# A minibinder meets a helix-turn-helix protein

Our target is a helix-turn-helix domain-containing protein from the Terrabacteria group, and the sequence may be just one domain of it.

Target sequence: MTRPSAPMDPLDVAVAAFSSRLRLDILSALARSPGSTAQQLAAELGVIRSTLGVNLRALEAAGVVLADDPSADRSGRRLRYRMNLAAYEGAVAAIRRLIA

The site is mostly helical. It draws on target residues from Leu11 to Arg32 and from Leu85 to Ala100, mixing hydrophobic side chains with polar and charged ones.

Our starting binder has 91 residues: NGEKVTPDEYEELLKLARKQFNAYEPYAKAWLYGGDTSPKVIKGKYNFLVVLNIIFQIYQLKKSGKLNKKKVKKFAKQFEELQKEYEKLEQ

Modelled complex:
Amino acid sequence: MTRPSAPMDPLDVAVAAFSSRLRLDILSALARSPGSTAQQLAAELGVIRSTLGVNLRALEAAGVVLADDPSADRSGRRLRYRMNLAAYEGAVAAIRRLIA
Amino acid sequence: NGEKVTPDEYEELLKLARKQFNAYEPYAKAWLYGGDTSPKVIKGKYNFLVVLNIIFQIYQLKKSGKLNKKKVKKFAKQFEELQKEYEKLEQ
Repeated sequence: MTRPSAPMDPLDVAVAAFSSRLRLDILSALARSPGSTAQQLAAELGVIRSTLGVNLRALEAAGVVLADDPSADRSGRRLRYRMNLAAYEGAVAAIRRLIA
Repeated sequence: NGEKVTPDEYEELLKLARKQFNAYEPYAKAWLYGGDTSPKVIKGKYNFLVVLNIIFQIYQLKKSGKLNKKKVKKFAKQFEELQKEYEKLEQ
């Protein structure tokens, strides 16, 4: 059993990040608009909130997306998301090694 | 199952992948580190993400033994289309 905060292997991050079109669209949207909420992303991408949420949580669990929530508000609906650039770069490097 | 890809055929596919990776990576870097949000850079960065997705698909098929000659030709055609898009961006 792994700790919840343990970093994922970079290839596993790449799997989570690059294996579906919706996840690529989420990453591209966050590049354009860092600090978007889940509602803003769902509206921008034309997908329902629950579908967006599953994929956003997967990206967050992989560590390639970060949520800014320092507050005591535990609802999470005002969370703002951004890319984790170091994790993104690690995933890209993992893909580069597959074709080296 | 299906026609097996030879090591040489696989290496030729990887050469195509490396070409597209190298072509589009500068756009992704301009976006990430240069703060460039121009339409050209946004399109080029998105295509870099598409290249990463295609490489991952090739890896999964290779690892599972399901990469065949038909799929190699399909991926090569996708890389060829990405090359044409790259040339349009550079114009």

Its first two helices face the site. Each variant makes one swap in the current lead, the best design so far. Everything said here about structures, binding and outcomes comes from computational prediction rather than measurement.

## Between target Leu24 and Tyr88

We begin with p.Leu49Lys in binder helix 2, and the modelled interaction gets weaker. The leucine rests against target Leu24 and Tyr88. Lysine keeps only Leu24, and binder Lys45 loses its hydrogen bond to target Ser28. A charge probably sits poorly between these neighbours, so leucine stays.

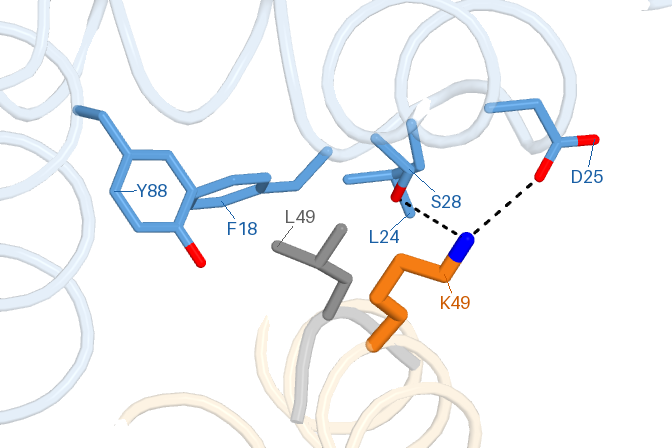
Here is p.Leu49Lys, with the old side chain gray, the new one orange, and target residues including Leu24 and Tyr88 blue. Dashes in these pictures mark polar contacts in a single prediction; the text counts only contacts that most of the models share.

## Helix 1 and the target's C-terminal stretch

The swap p.Arg18Trp scores below the current lead. The binder's arginine touches target Ile99 and hydrogen-bonds to the backbone of Ile99 and Ala100. Tryptophan lies against target Arg96 and Ile99 but makes neither bond, and its bulk apparently cannot compensate.

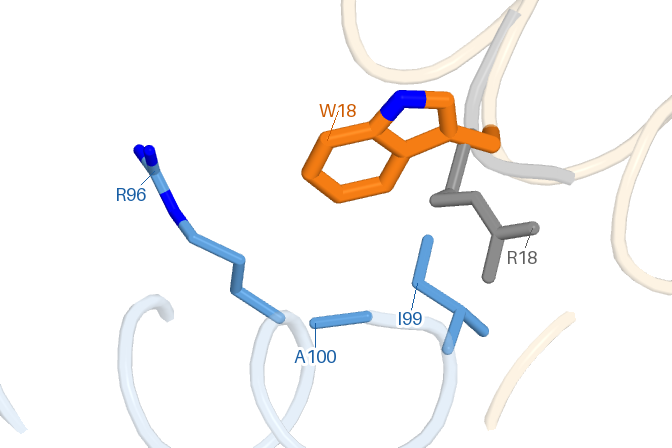
The swap p.Arg18Trp beside target Arg96, Ile99 and Ala100.

Further along the helix, p.Ala28Ile ranks worse. Alanine only grazes target Tyr88, whereas isoleucine packs against it, and a like-charge approach between binder Lys45 and target Arg32 disappears. Both changes sound helpful, so the contacts don't explain this result.

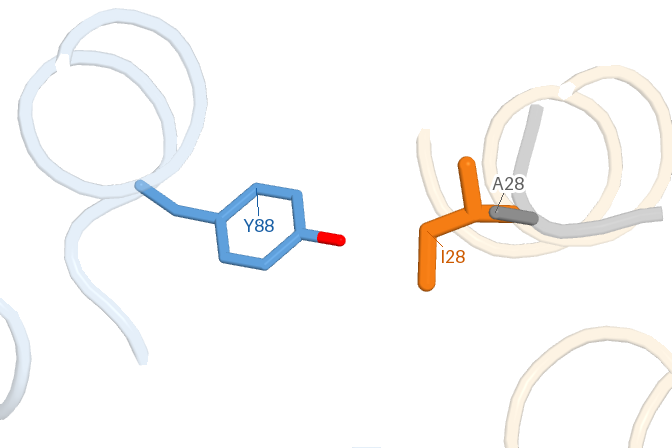
The swap p.Ala28Ile beside target Tyr88.

Back at position 18, p.Arg18Gly is predicted to destabilize the complex. Glycine hardly reaches target Ile99, and the backbone hydrogen bonds are gone again. A large replacement and a tiny one share that loss, suggesting that those bonds matter. We keep arginine.

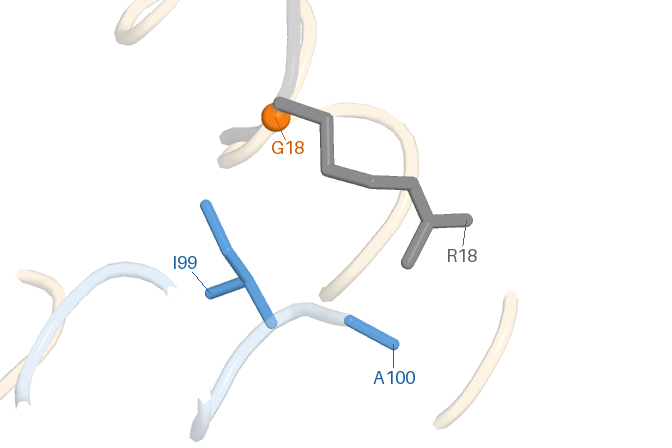
The swap p.Arg18Gly near target Ile99 and Ala100.

With p.Phe21Gln, the modelled interaction weakens. The binder's ring spans target Val92, Arg96 and Ile99, while glutamine retains only Arg96. Other contacts shift both ways: binder Leu14 gains packing on target Ile99, for instance, as binder Arg18 loses it. The likely cost is less hydrophobic cover for the target helix.

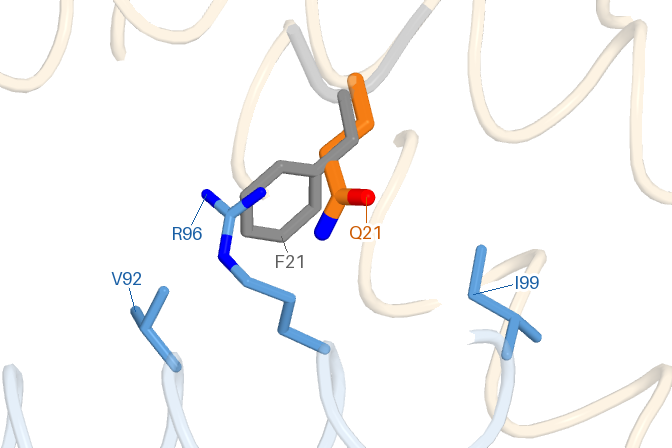
The swap p.Phe21Gln facing target Val92, Arg96 and Ile99.

## Helix 2 near target Val15

Now take p.Phe56Ile, which scores far above the current lead. Phenylalanine touches target Val15 and Ser19. Isoleucine keeps both and adds Ala14 and Ile95, bridging the two stretches of the site. Binder Phe21 also reaches target Ile95, and binder Tyr59 reaches target Val15.

How can a smaller residue touch more? Plausibly, its branched shape fits where a rigid ring holds the helices apart. We carry Ile56 forward.

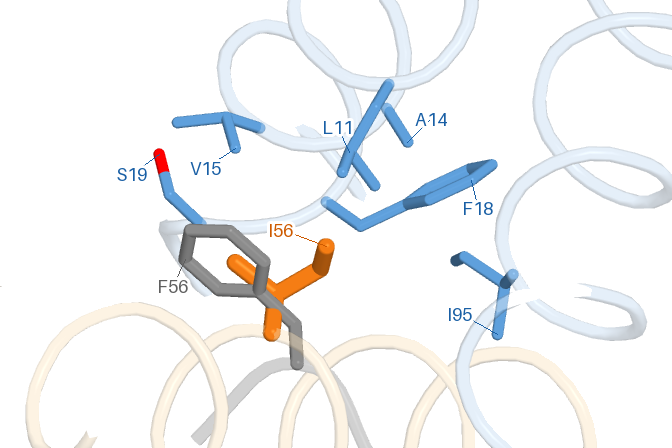
The swap p.Phe56Ile among target residues including Ala14, Val15, Ser19 and Ile95.

## Around target Arg96 and Ile99

On this new background, p.Phe21Ser ranks worse. Serine hydrogen-bonds to target Arg96, as binder Asn22 now does too, but the ring's packing against target Val92, Ile95, Arg96 and Ile99 is lost. Together with the glutamine variant, this suggests that the position needs a broad nonpolar surface.

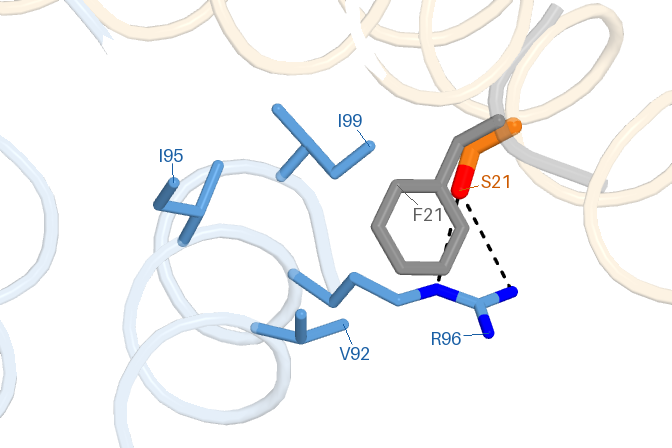
The swap p.Phe21Ser opposite target Val92, Ile95, Arg96 and Ile99.

The swap p.Leu14Tyr leaves the ranking essentially unchanged. Leucine just brushes target Ile99, while tyrosine settles against Leu98 and Ile99. Extra contact at this edge seems to add little, and the current lead stands.

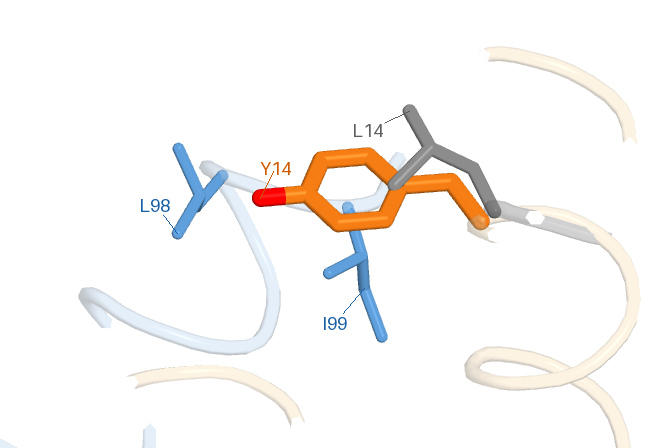
The swap p.Leu14Tyr next to target Leu98 and Ile99.

For p.Glu25Gln, the modelled interaction is about as strong as before. Glutamate forms a salt bridge with target Arg96; glutamine gives that up and merely skims Val92. Binder Phe21 also slips off target Ile95. Perhaps competition from water makes the bridge worth little. We keep glutamate.

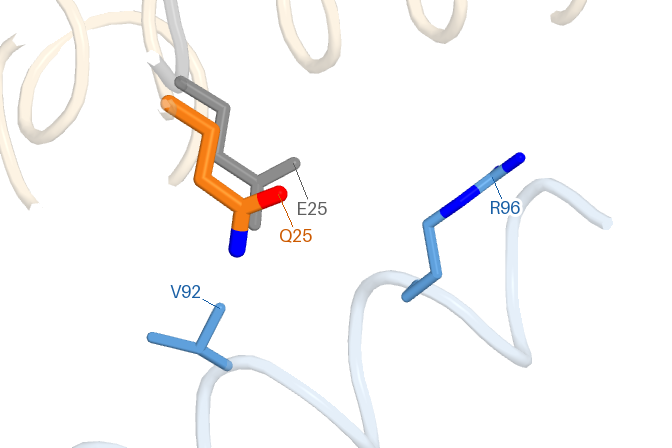
The swap p.Glu25Gln with target Val92 and Arg96.

Returning to position 14, p.Leu14Val scores about level with the current lead. Valine meets target Ile99 more fully than leucine does, yet three differently sized residues now fare alike. The position looks tolerant, and leucine remains.

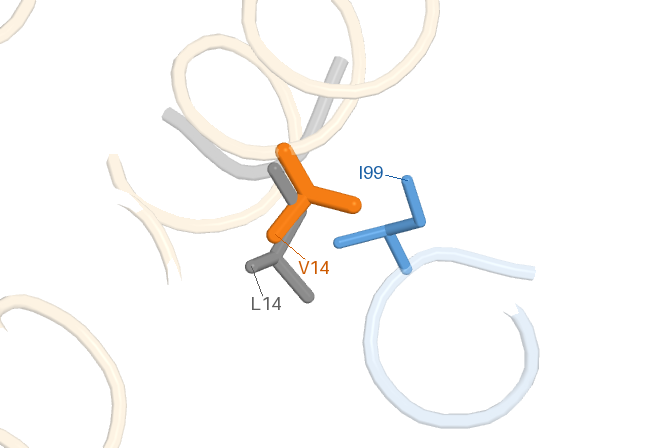
The swap p.Leu14Val alongside target Ile99.

## Around target Ala31, Tyr88 and Glu89

In helix 2, p.Lys45Phe is predicted to stabilize the complex. Lysine offers a hydrogen bond to target Ser28. Phenylalanine trades it for packing against target Ala31 and Tyr88, and binder Leu49 now touches Ser28.

Some packing is lost elsewhere, between binder Phe21, Leu32 and Tyr59 and target Ile95, Leu85 and Val15, respectively. Even so, a ring appears to suit this largely nonpolar patch better than a charge. Phe45 joins Ile56 in the current lead.

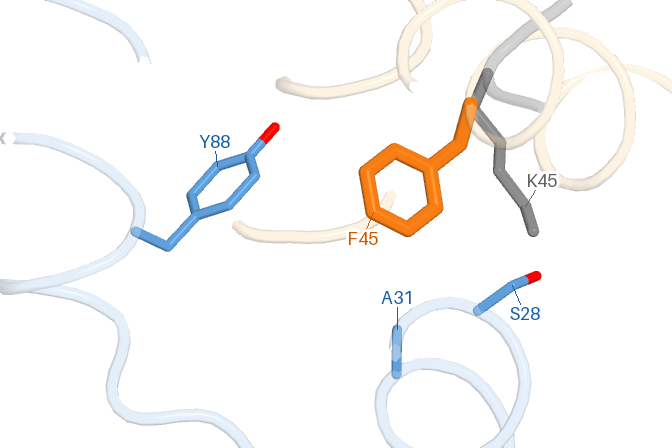
The swap p.Lys45Phe near target Ser28, Ala31 and Tyr88.

Next, p.Leu32Tyr makes no clear difference to the ranking. Leucine leans on target Tyr88, whereas tyrosine contacts Leu85 and Glu89 and hydrogen-bonds to the latter. Other contacts come and go: binder Phe45 gains target Met83, while binder Tyr46 and Leu49 lose target Ser28. These exchanges may cancel, and we retain leucine.

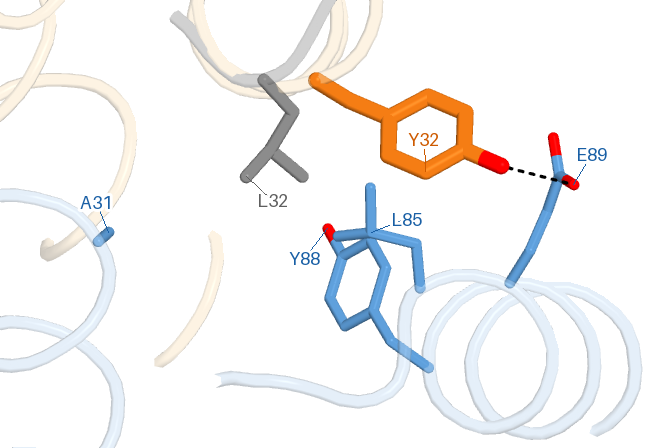
The swap p.Leu32Tyr amid target Ala31, Leu85, Tyr88 and Glu89.

One residue along, p.Tyr33Asn also ranks about the same. Tyrosine both packs against and hydrogen-bonds to target Glu89, while asparagine finds no lasting partner. Binder Phe21 regains target Ile95. The Glu89 contact seems dispensable, though the swap isn't adopted.

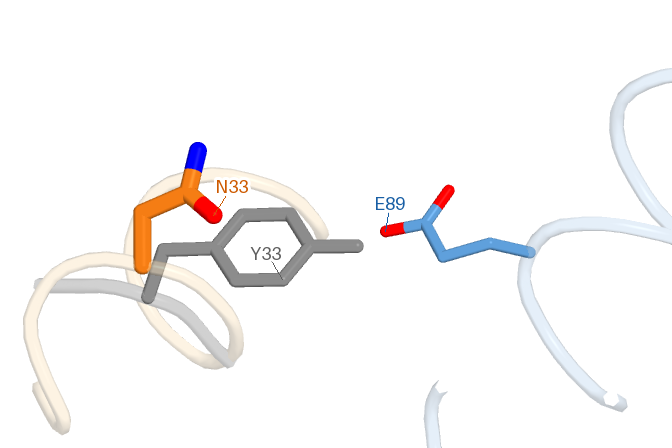
The swap p.Tyr33Asn by target Glu89.

## Across from target Val92 and Arg96

With p.Glu25Gly, the modelled interaction holds steady. The salt bridge to target Arg96 vanishes and glycine makes no consistent contact, while binder Leu32 recovers target Leu85. Like the glutamine variant, this suggests that the bridge contributes little. The current lead is unchanged.

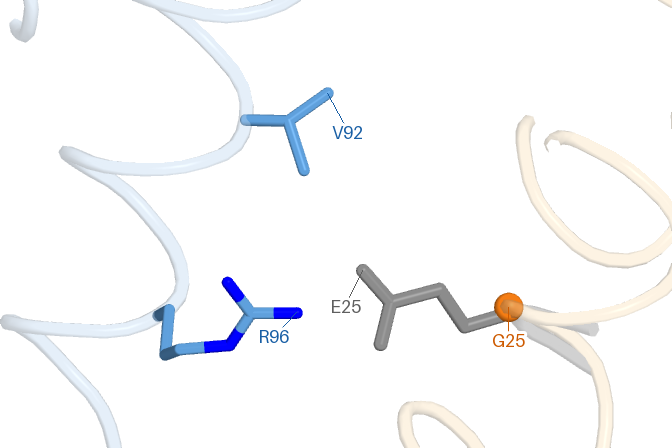
The swap p.Glu25Gly across from target Val92 and Arg96.

## Helix 2 around target Phe18

The variant p.Leu52Gln scores on a par with the current lead. Both side chains lie against target Phe18 and Ile95, so glutamine's methylene groups may stand in for leucine. Binder Trp31 and Leu32 gain target Leu85, while binder Leu49 loses target Ser28 and binder Ile56 loses target Ser19. Leucine stays.

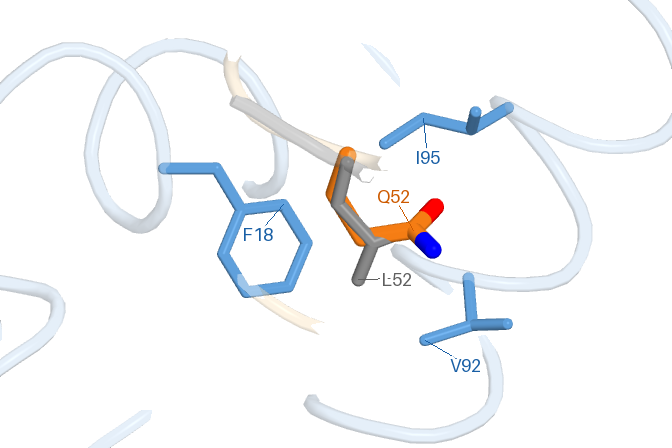
The swap p.Leu52Gln with target Phe18, Val92 and Ile95.

Next door, p.Asn53Arg is predicted neither to stabilize nor to destabilize the complex appreciably. Asparagine hydrogen-bonds to the backbone of target Phe18 and touches Leu24. Arginine bonds to the Ser19 backbone instead and packs along all three residues. Meanwhile binder Tyr46 loses its hold on target Arg21, which may offset any gain. We keep asparagine.

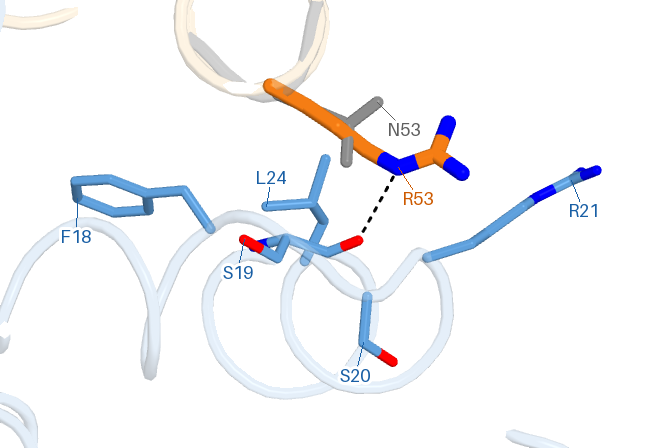
The swap p.Asn53Arg beside target Phe18, Ser19, Ser20, Arg21 and Leu24.

## The interface as a whole

The best design overall carries p.Phe56Ile and p.Lys45Phe. It ranks far better than the start, and its interface is predicted with confidence.

Final sequence: NGEKVTPDEYEELLKLARKQFNAYEPYAKAWLYGGDTSPKVIKGFYNFLVVLNIIIQIYQLKKSGKLNKKKVKKFAKQFEELQKEYEKLEQ

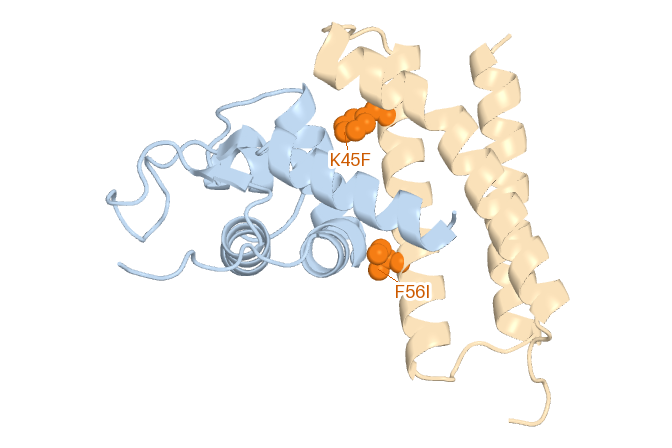
The whole final complex, with the target pale blue, the binder pale orange, and the side chains that differ from the start as orange spheres.

So what does this target want? The predictions favor hydrophobic side chains of suitable shape: a branched isoleucine at binder position 56 against target Ala14, Val15 and Ile95, a phenylalanine at 45 against target Ala31 and Tyr88, and another at 21 across target Val92, Arg96 and Ile99. They also favor leucine at binder position 49, beside target Leu24, and arginine at 18, bonding to the target's C-terminal backbone.

Binder Trp31, Tyr46, Phe48, Ile55 and Tyr59 add further contacts, though no swap tests them. Positions 14, 25, 32, 33, 52 and 53 tolerate the alternatives tried, without benefit.

The predictions argue against polar replacements at binder position 21, lysine at 49, isoleucine in place of the small alanine at 28, and giving up the hydrogen bonds at 18. An added contact is not enough by itself: here, both gains come from fitting a nonpolar side chain to the surface it faces.